The target is a MaoC-like domain-containing protein.

Target sequence: MPYAGDYSFADLQEGMECEREYHVNAAVYNAFLETFGDTSRIHVDDAYAKANGFKGRIMHGAILNGFLSQFIGLHFPGPLGLLLTCDIRYLKPCYLGDKLRLKAKITQKLESRKVVVLDVSFYNEDQKYVAAKCRVKVAVMLN

Starting binder sequence: VRYRYRGKWYNEEEQRALARLRRLDPEGSEALLAKGEAGDDSPASNAEFHAAFEALRRKHANQ

All structures and binding effects here are model predictions, and experiments might show something different.

What does Y3->F/A19->I do to the starting binder? Its Y3, on the first strand, lies against target Y7, C18 and F76 and hydrogen-bonds to the H75 backbone. Its A19, on the first helix, touches target D11.

The variant is expected to be a stronger binder and becomes the reference, the design on which further mutations are made. F3 gives up the hydrogen bond but keeps the other contacts, while I19 reaches target Y7 as well as D11, and binder Q15 leaves Y7. More nonpolar surface around Y7 may explain the gain, though neither mutation can be credited alone.

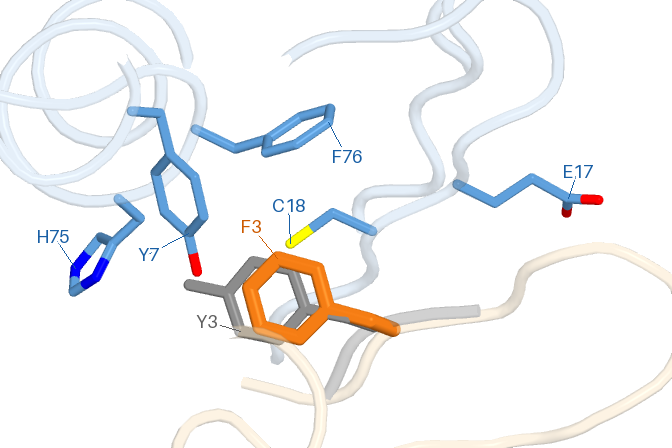
Binder Y3->F is shown near target Y7, C18, H75 and F76, with the old side chain gray, the new one orange and target residues blue. The close-ups each come from a single predicted structure, whose polar contacts are dashed; only those that persist from model to model count as bonds in the text.

On the binder's first helix, R16 forms a salt bridge with target D6 and leans on Y7, while R22 touches target Q13. How does R16->F/R22->K fare?

A much weaker binder is expected, so the reference stays. The variant cannot be placed reliably on the target. Since lysine preserves the charge at position 22, losing the charge pair with D6 is a plausible cause.

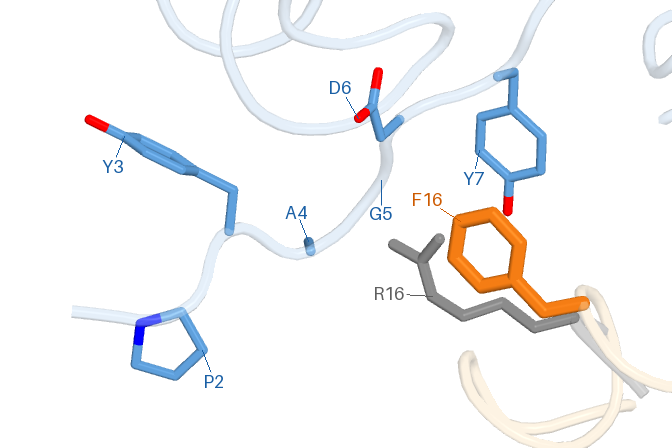
Binder R16->F is shown beside the target stretch from P2 to Y7.

What follows from F3->E/E12->Y, given that binder F3 rests against target Y7, C18 and F76, and binder E12 sits near the like-charged target D6?

This variant is expected to be far weaker than the reference, and no dependable binding arrangement emerges. Burying a carboxylate among largely nonpolar side chains probably costs more than any relief from repulsion at D6.

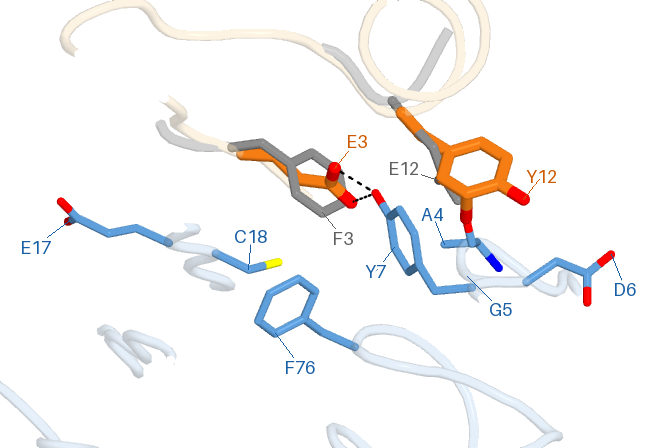
Binder F3->E/E12->Y appears with target D6, Y7, C18 and F76.

Binder R4 lies along target E17, their backbones hydrogen-bonded, and binder Y5 covers target Q13, G15 and M16. What is the effect of R4->P/Y5->F?

The expected result is a much weaker binder, with an uncertain position on the target. Proline lacks a backbone amide hydrogen and fits poorly in a strand, so it likely disrupts the pairing between the two proteins. Removing the Y5 hydroxyl may also contribute.

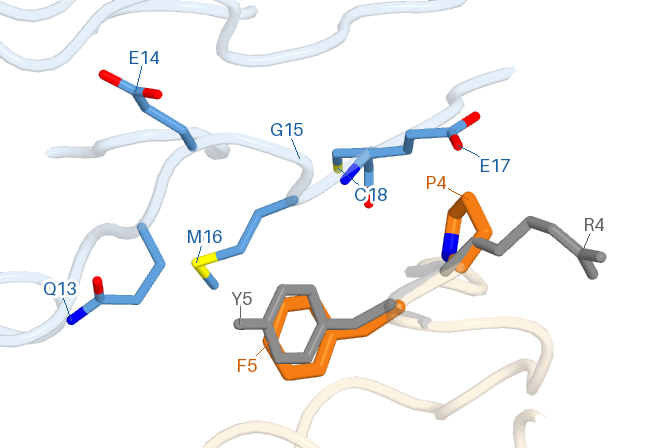
Binder R4->P/Y5->F is overlaid on the reference pose, beside target Q13 through C18.

How does R4->Y/I19->A compare with the reference, where binder R4 pairs with target E17 and binder I19 touches target Y7 and D11?

It is expected to be a far weaker binder. No trustworthy complex is predicted, so there are no new contacts to inspect. Alanine did not reach Y7 in the starting design and probably gives up that contact again, while tyrosine removes a positive charge beside the acidic E17.

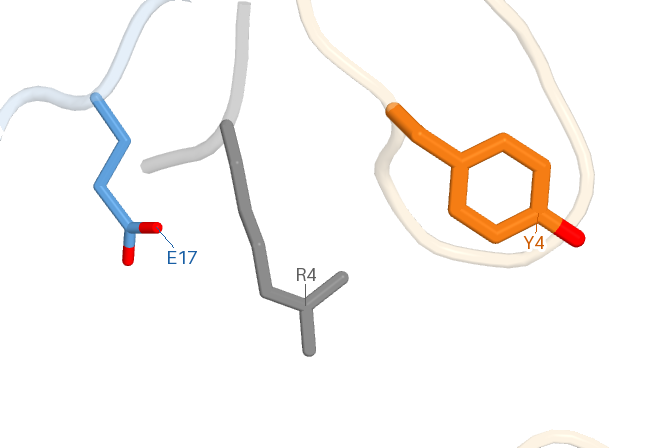
Binder R4->Y is superimposed on the reference pose next to target E17.

Binder Y5 sits over target Q13, G15 and M16, whereas H50, on the binder's third helix, has no lasting contact with the target. What happens with Y5->W/H50->Y?

A stronger binder is expected, and both mutations enter the reference. W5 keeps the same neighbors and adds a hydrogen bond to the target E14 backbone. Binder Q15 returns to target Y7, and binder R22 shifts from target Q13 to the D11 backbone. Y50 still makes no steady contact, so the broad indole ring with its NH donor is the likelier cause, although it is not tested alone.

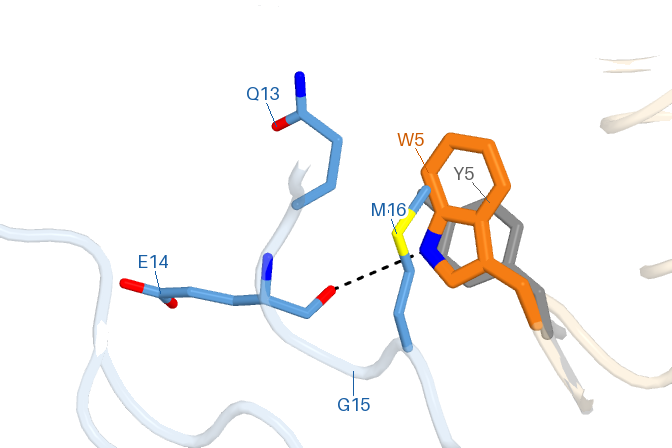
Binder Y5->W is drawn with target Q13, E14, G15 and M16.

In this reference, binder R16 hydrogen-bonds to the backbone of target Y3, and binder I19 meets target Y7 and D11. Where does R16->F/I19->Y lead?

It leads to what is expected to be a much weaker binder. F16 only grazes Y7, Y19 retains D11 but not Y7, and binder W5 loses its bond to target E14. Phenylalanine cannot replace arginine as a hydrogen-bond donor, and tyrosine may be too bulky for the space isoleucine fills.

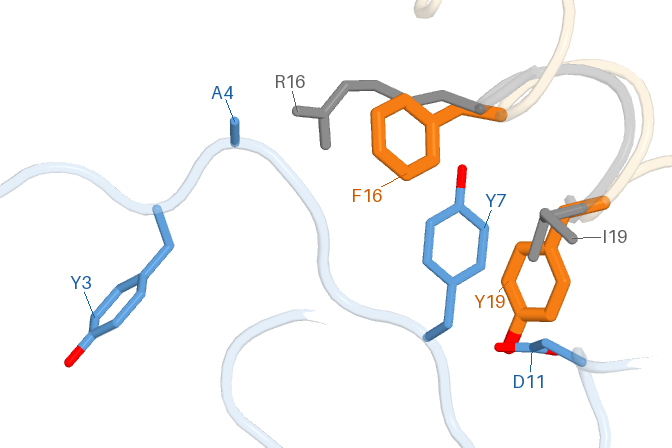
Binder R16->F/I19->Y is shown among target Y3, A4, Y7 and D11.

What does F3->R/E12->Q do, when binder F3 contacts target A4, Y7, C18 and F76, and binder E12 also touches A4?

The variant is expected to be weaker than the reference. R3 stays against Y7 and C18 and hydrogen-bonds to target Y7 and the H75 backbone, while Q12 bonds to target D6. However, the A4 and F76 contacts disappear, as do the links from binder R22 and R23 to target D11. The new polar bonds apparently do not repay those losses.

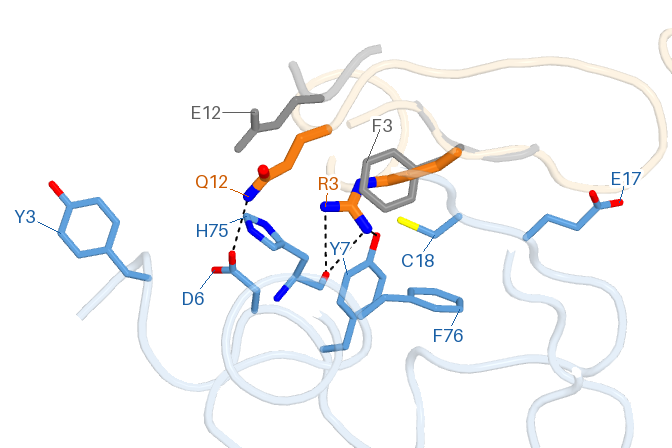
Binder F3->R/E12->Q appears beside target D6, Y7, C18, H75 and F76.

Binder R2 holds target E19 through a backbone hydrogen bond and a salt bridge, but lies near the positive target R101. Binder W5 covers target Q13, G15 and M16 and bonds to E14. How does R2->Y/W5->M turn out?

A far weaker binder is expected, with no well-defined placement. Tyrosine cannot form the salt bridge, and methionine offers neither a flat ring nor a side-chain donor, so both ends of the strand may loosen together.

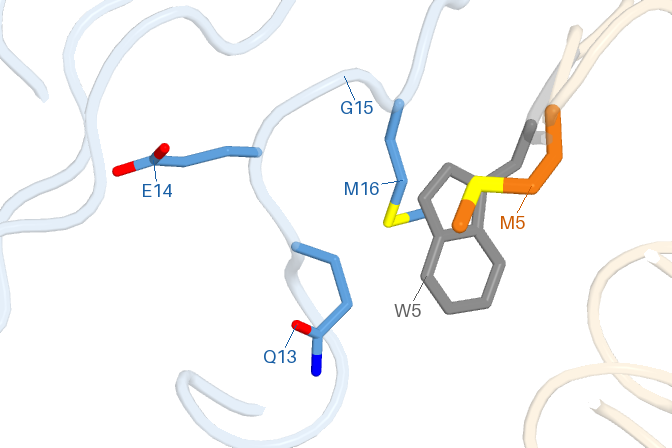
Binder W5->M is pictured against target Q13 through M16.

What about R2->E/F3->V? Binder R2 pairs with target E19 close to R101, and binder F3 nestles among target A4, Y7, C18 and F76.

This variant is also expected to be a much weaker binder, and its bound geometry is unresolved. Glutamate might suit R101, but it would turn attraction to E19 into repulsion. Valine, although comfortable in strands, probably fills less of the space the ring occupies.

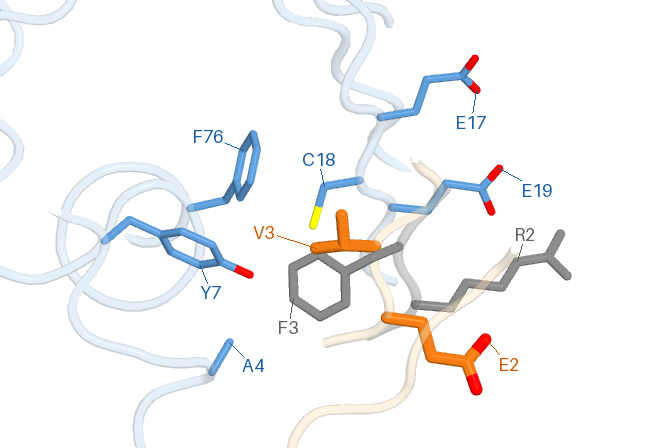
Binder R2->E/F3->V is shown with target A4, Y7, C18, E19 and F76.

What comes of F3->G alone, which removes the binder side chain lying against target A4, Y7, C18 and F76?

The mutation is expected to give a weaker binder. G3 merely brushes target E17 and C18. Binder W5 loses its bond to target E14 and binder Q15 leaves Y7, though binder R16 gains contact with target Y3. The ring seems both to fill a nonpolar patch and to steady its neighbors, and glycine's flexibility may add to the cost.

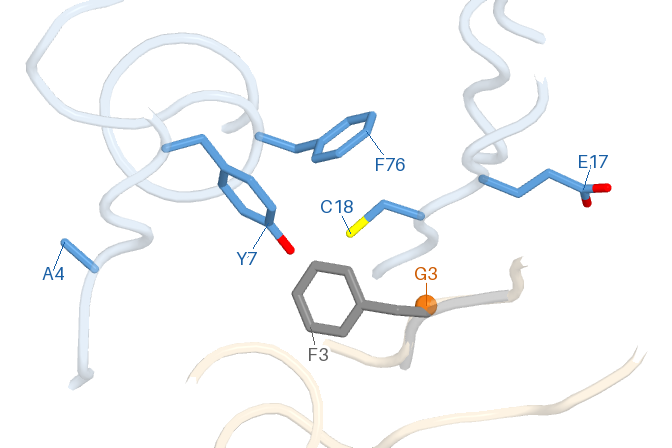
Binder F3->G is drawn near target A4, Y7, E17, C18 and F76.

Binder E12 touches target A4, and farther along the same helix, R23 forms a salt bridge with target D11. What is the net effect of E12->K/R23->L?

The variant is expected to be far weaker than the reference. K12 makes a salt bridge with target D6, which binder R16 also engages. L23, however, has no stable partner, and binder R22 loses its bond to the D11 backbone. This suggests that holding D11 matters more than adding contacts at D6, though the two mutations are not separated.

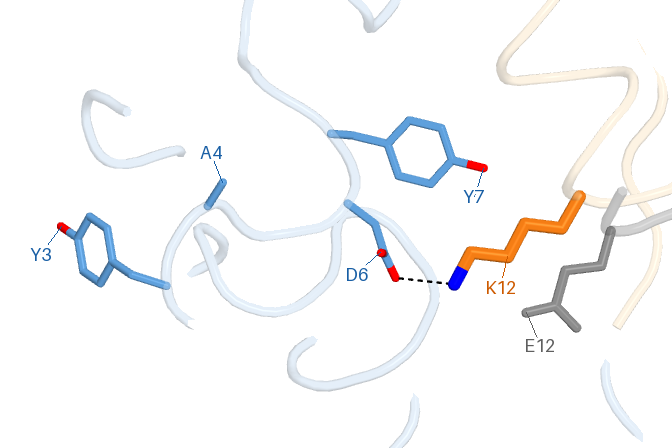
Binder E12->K appears with target Y3, A4, D6 and Y7.

Q15, on the binder's first helix, rests against target Y7 and hydrogen-bonds to it. How does Q15->F change things?

A much stronger binder is expected, and this variant becomes the reference. F15 stays against Y7 and also reaches target M16, while binder R22 lets go of the target D11 backbone. The gain belongs to this single mutation. Burying a ring between aromatic and sulfur-containing side chains is probably worth more than the lost hydrogen bonds, which water can replace.

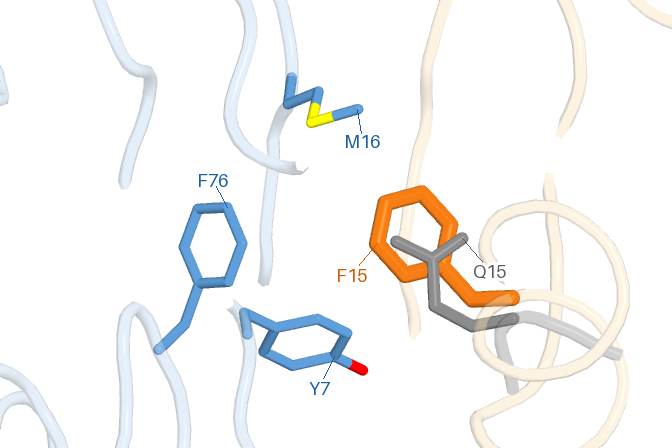
Binder Q15->F is shown alongside target Y7, M16 and F76.

Does R2->W help or hurt, given that binder R2 has both a backbone bond and a salt bridge to target E19, yet sits near the like charge of target R101?

The variant is expected to be a weaker binder. W2 preserves the backbone bond but loses the salt bridge. Attraction to E19 therefore appears to outweigh any repulsion from R101.

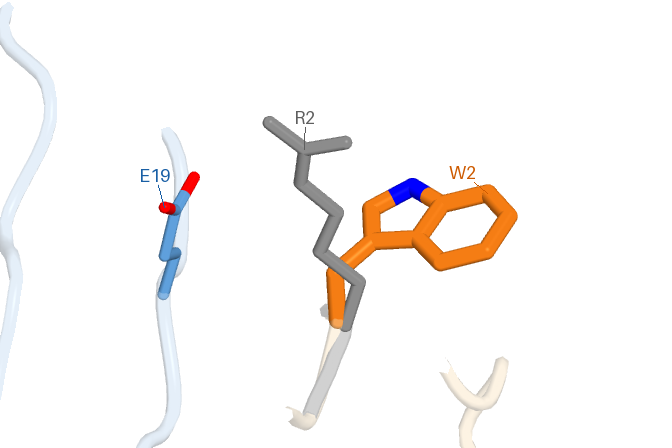
Binder R2->W is pictured next to target E19.

Binder R22 now makes only glancing contact with target D11, Q13 and M16. What does R22->Y do?

Here too a weaker binder is expected. Y22 finds no consistent partner, and the contacts explain little of the difference. Arginine may contribute a longer-range attraction to this acidic surface.

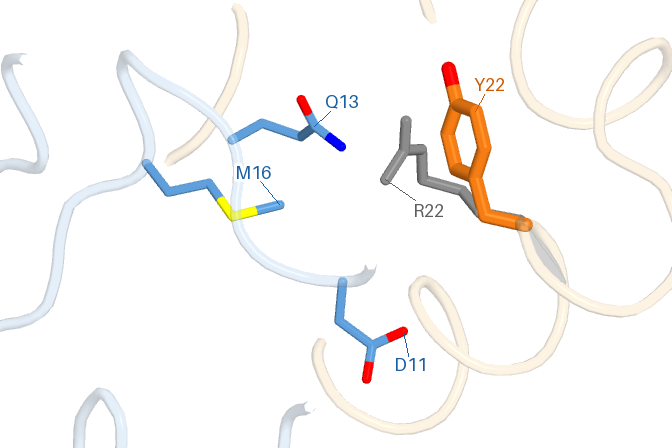
Binder R22->Y is drawn with target D11, Q13 and M16.

How does R4->V/R22->H fare, when binder R4 lies backbone to backbone with target E17 and binder R22 skims target D11, Q13 and M16?

It is expected to be much weaker than the reference. V4 keeps both the backbone bond and the contact with E17, but H22 holds on to nothing. Binder W5 loses its bond to target E14, and binder W9 comes away from target E19. Removing two positive charges opposite an acidic surface may be responsible, even with the strand still paired.

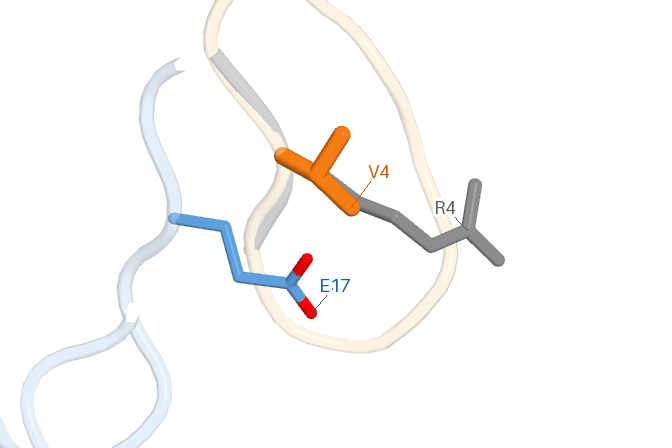
Binder R4->V is shown beside target E17.

Binder F3 currently touches target C18 and F76, while binder W5 spans target Q13, G15 and M16 and bonds to the E14 backbone. What happens when F3->Y/W5->Y restores the starting tyrosines?

The expectation is a weaker binder. Binder Y3 keeps C18 and F76 and adds contact and a hydrogen bond with target Y7, and binder R22 regains Q13. However, Y5 lacks the E14 bond, and binder V1 leaves target H75. The result is consistent with a useful role for the indole NH, although a cost from the hydroxyl at position 3 is also possible.

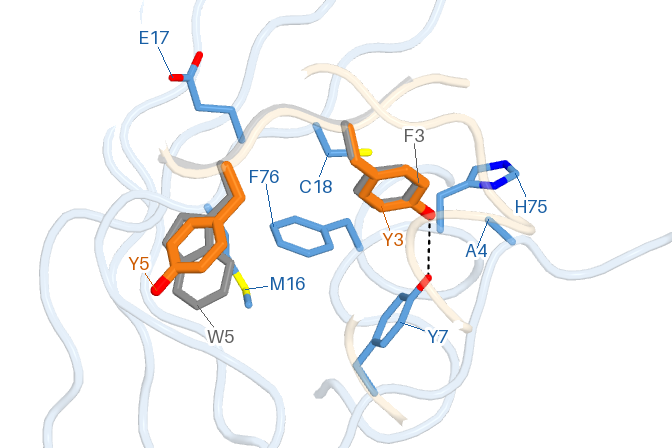
Binder F3->Y/W5->Y appears among target Y7, M16, C18, H75 and F76.

Binder F15 lies against target Y7 and M16, and binder I19 against target Y7 and D11. What results from F15->L/I19->R?

The variant is expected to be a far weaker binder, leaving the reference in place. L15 reaches Y7 but not M16. R19 forms salt bridges with target D6 and D11 but leaves Y7, while binder R23 loses its own bridge to D11 and binder W5 its bond to target E14. Binder E12 picks up target A4 and G5. The new charge pairs probably cannot compensate for reduced nonpolar contact, especially as one simply replaces an existing bridge.

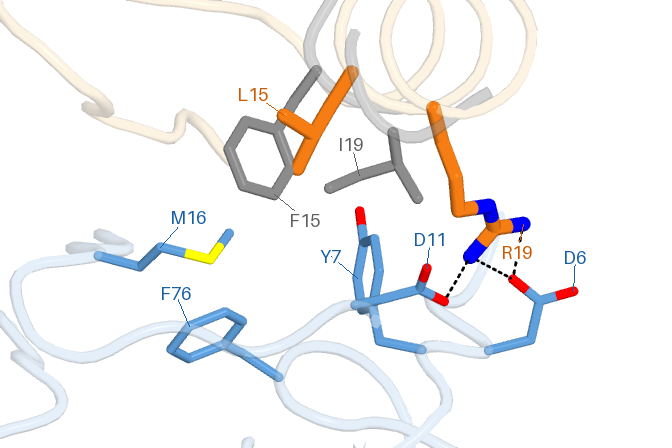
Binder F15->L/I19->R is shown with target D6, Y7, D11, M16 and F76.

The best design overall carries Y3->F/Y5->W/Q15->F/A19->I/H50->Y. It is expected to be a much stronger binder than the starting design, and its interface is predicted with confidence.

Its sequence: VRFRWRGKWYNEEEFRALIRLRRLDPEGSEALLAKGEAGDDSPASNAEFYAAFEALRRKHANQ

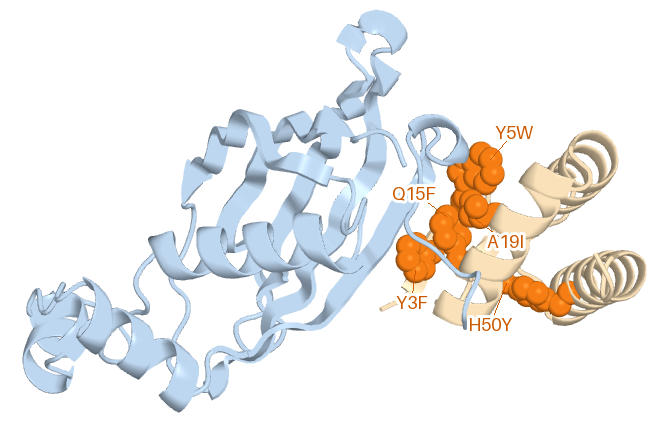
The whole final complex is shown with the target pale blue, the binder pale orange and the side chains that differ from the start as orange spheres.

The predictions favor a binder whose first strand pairs, through the backbone of positions 2 and 4, with target E19 and E17. Arginine is preferred at both positions, facing those acidic side chains. Position 3 does best with phenylalanine against target C18 and F76, and position 5 with tryptophan, which covers target Q13, G15 and M16 and bonds to the E14 backbone.

On the binder's first helix, the predictions favor nonpolar side chains around target Y7. Phenylalanine at position 15, which also reaches target M16, has the clearest support, and isoleucine suits position 19. Arginines are favored around them: at 16 near the target's N-terminal loop, at 23 for the salt bridge with target D11, and at 22 despite little direct contact.

The predictions disfavor proline in the pairing strand, a small or charged residue at position 3, the loss of these arginines, and trading nonpolar contact at positions 15 and 19 for extra salt bridges. Many of these preferences rest on paired mutations, and only positions 2, 3, 15 and 22 are tested singly.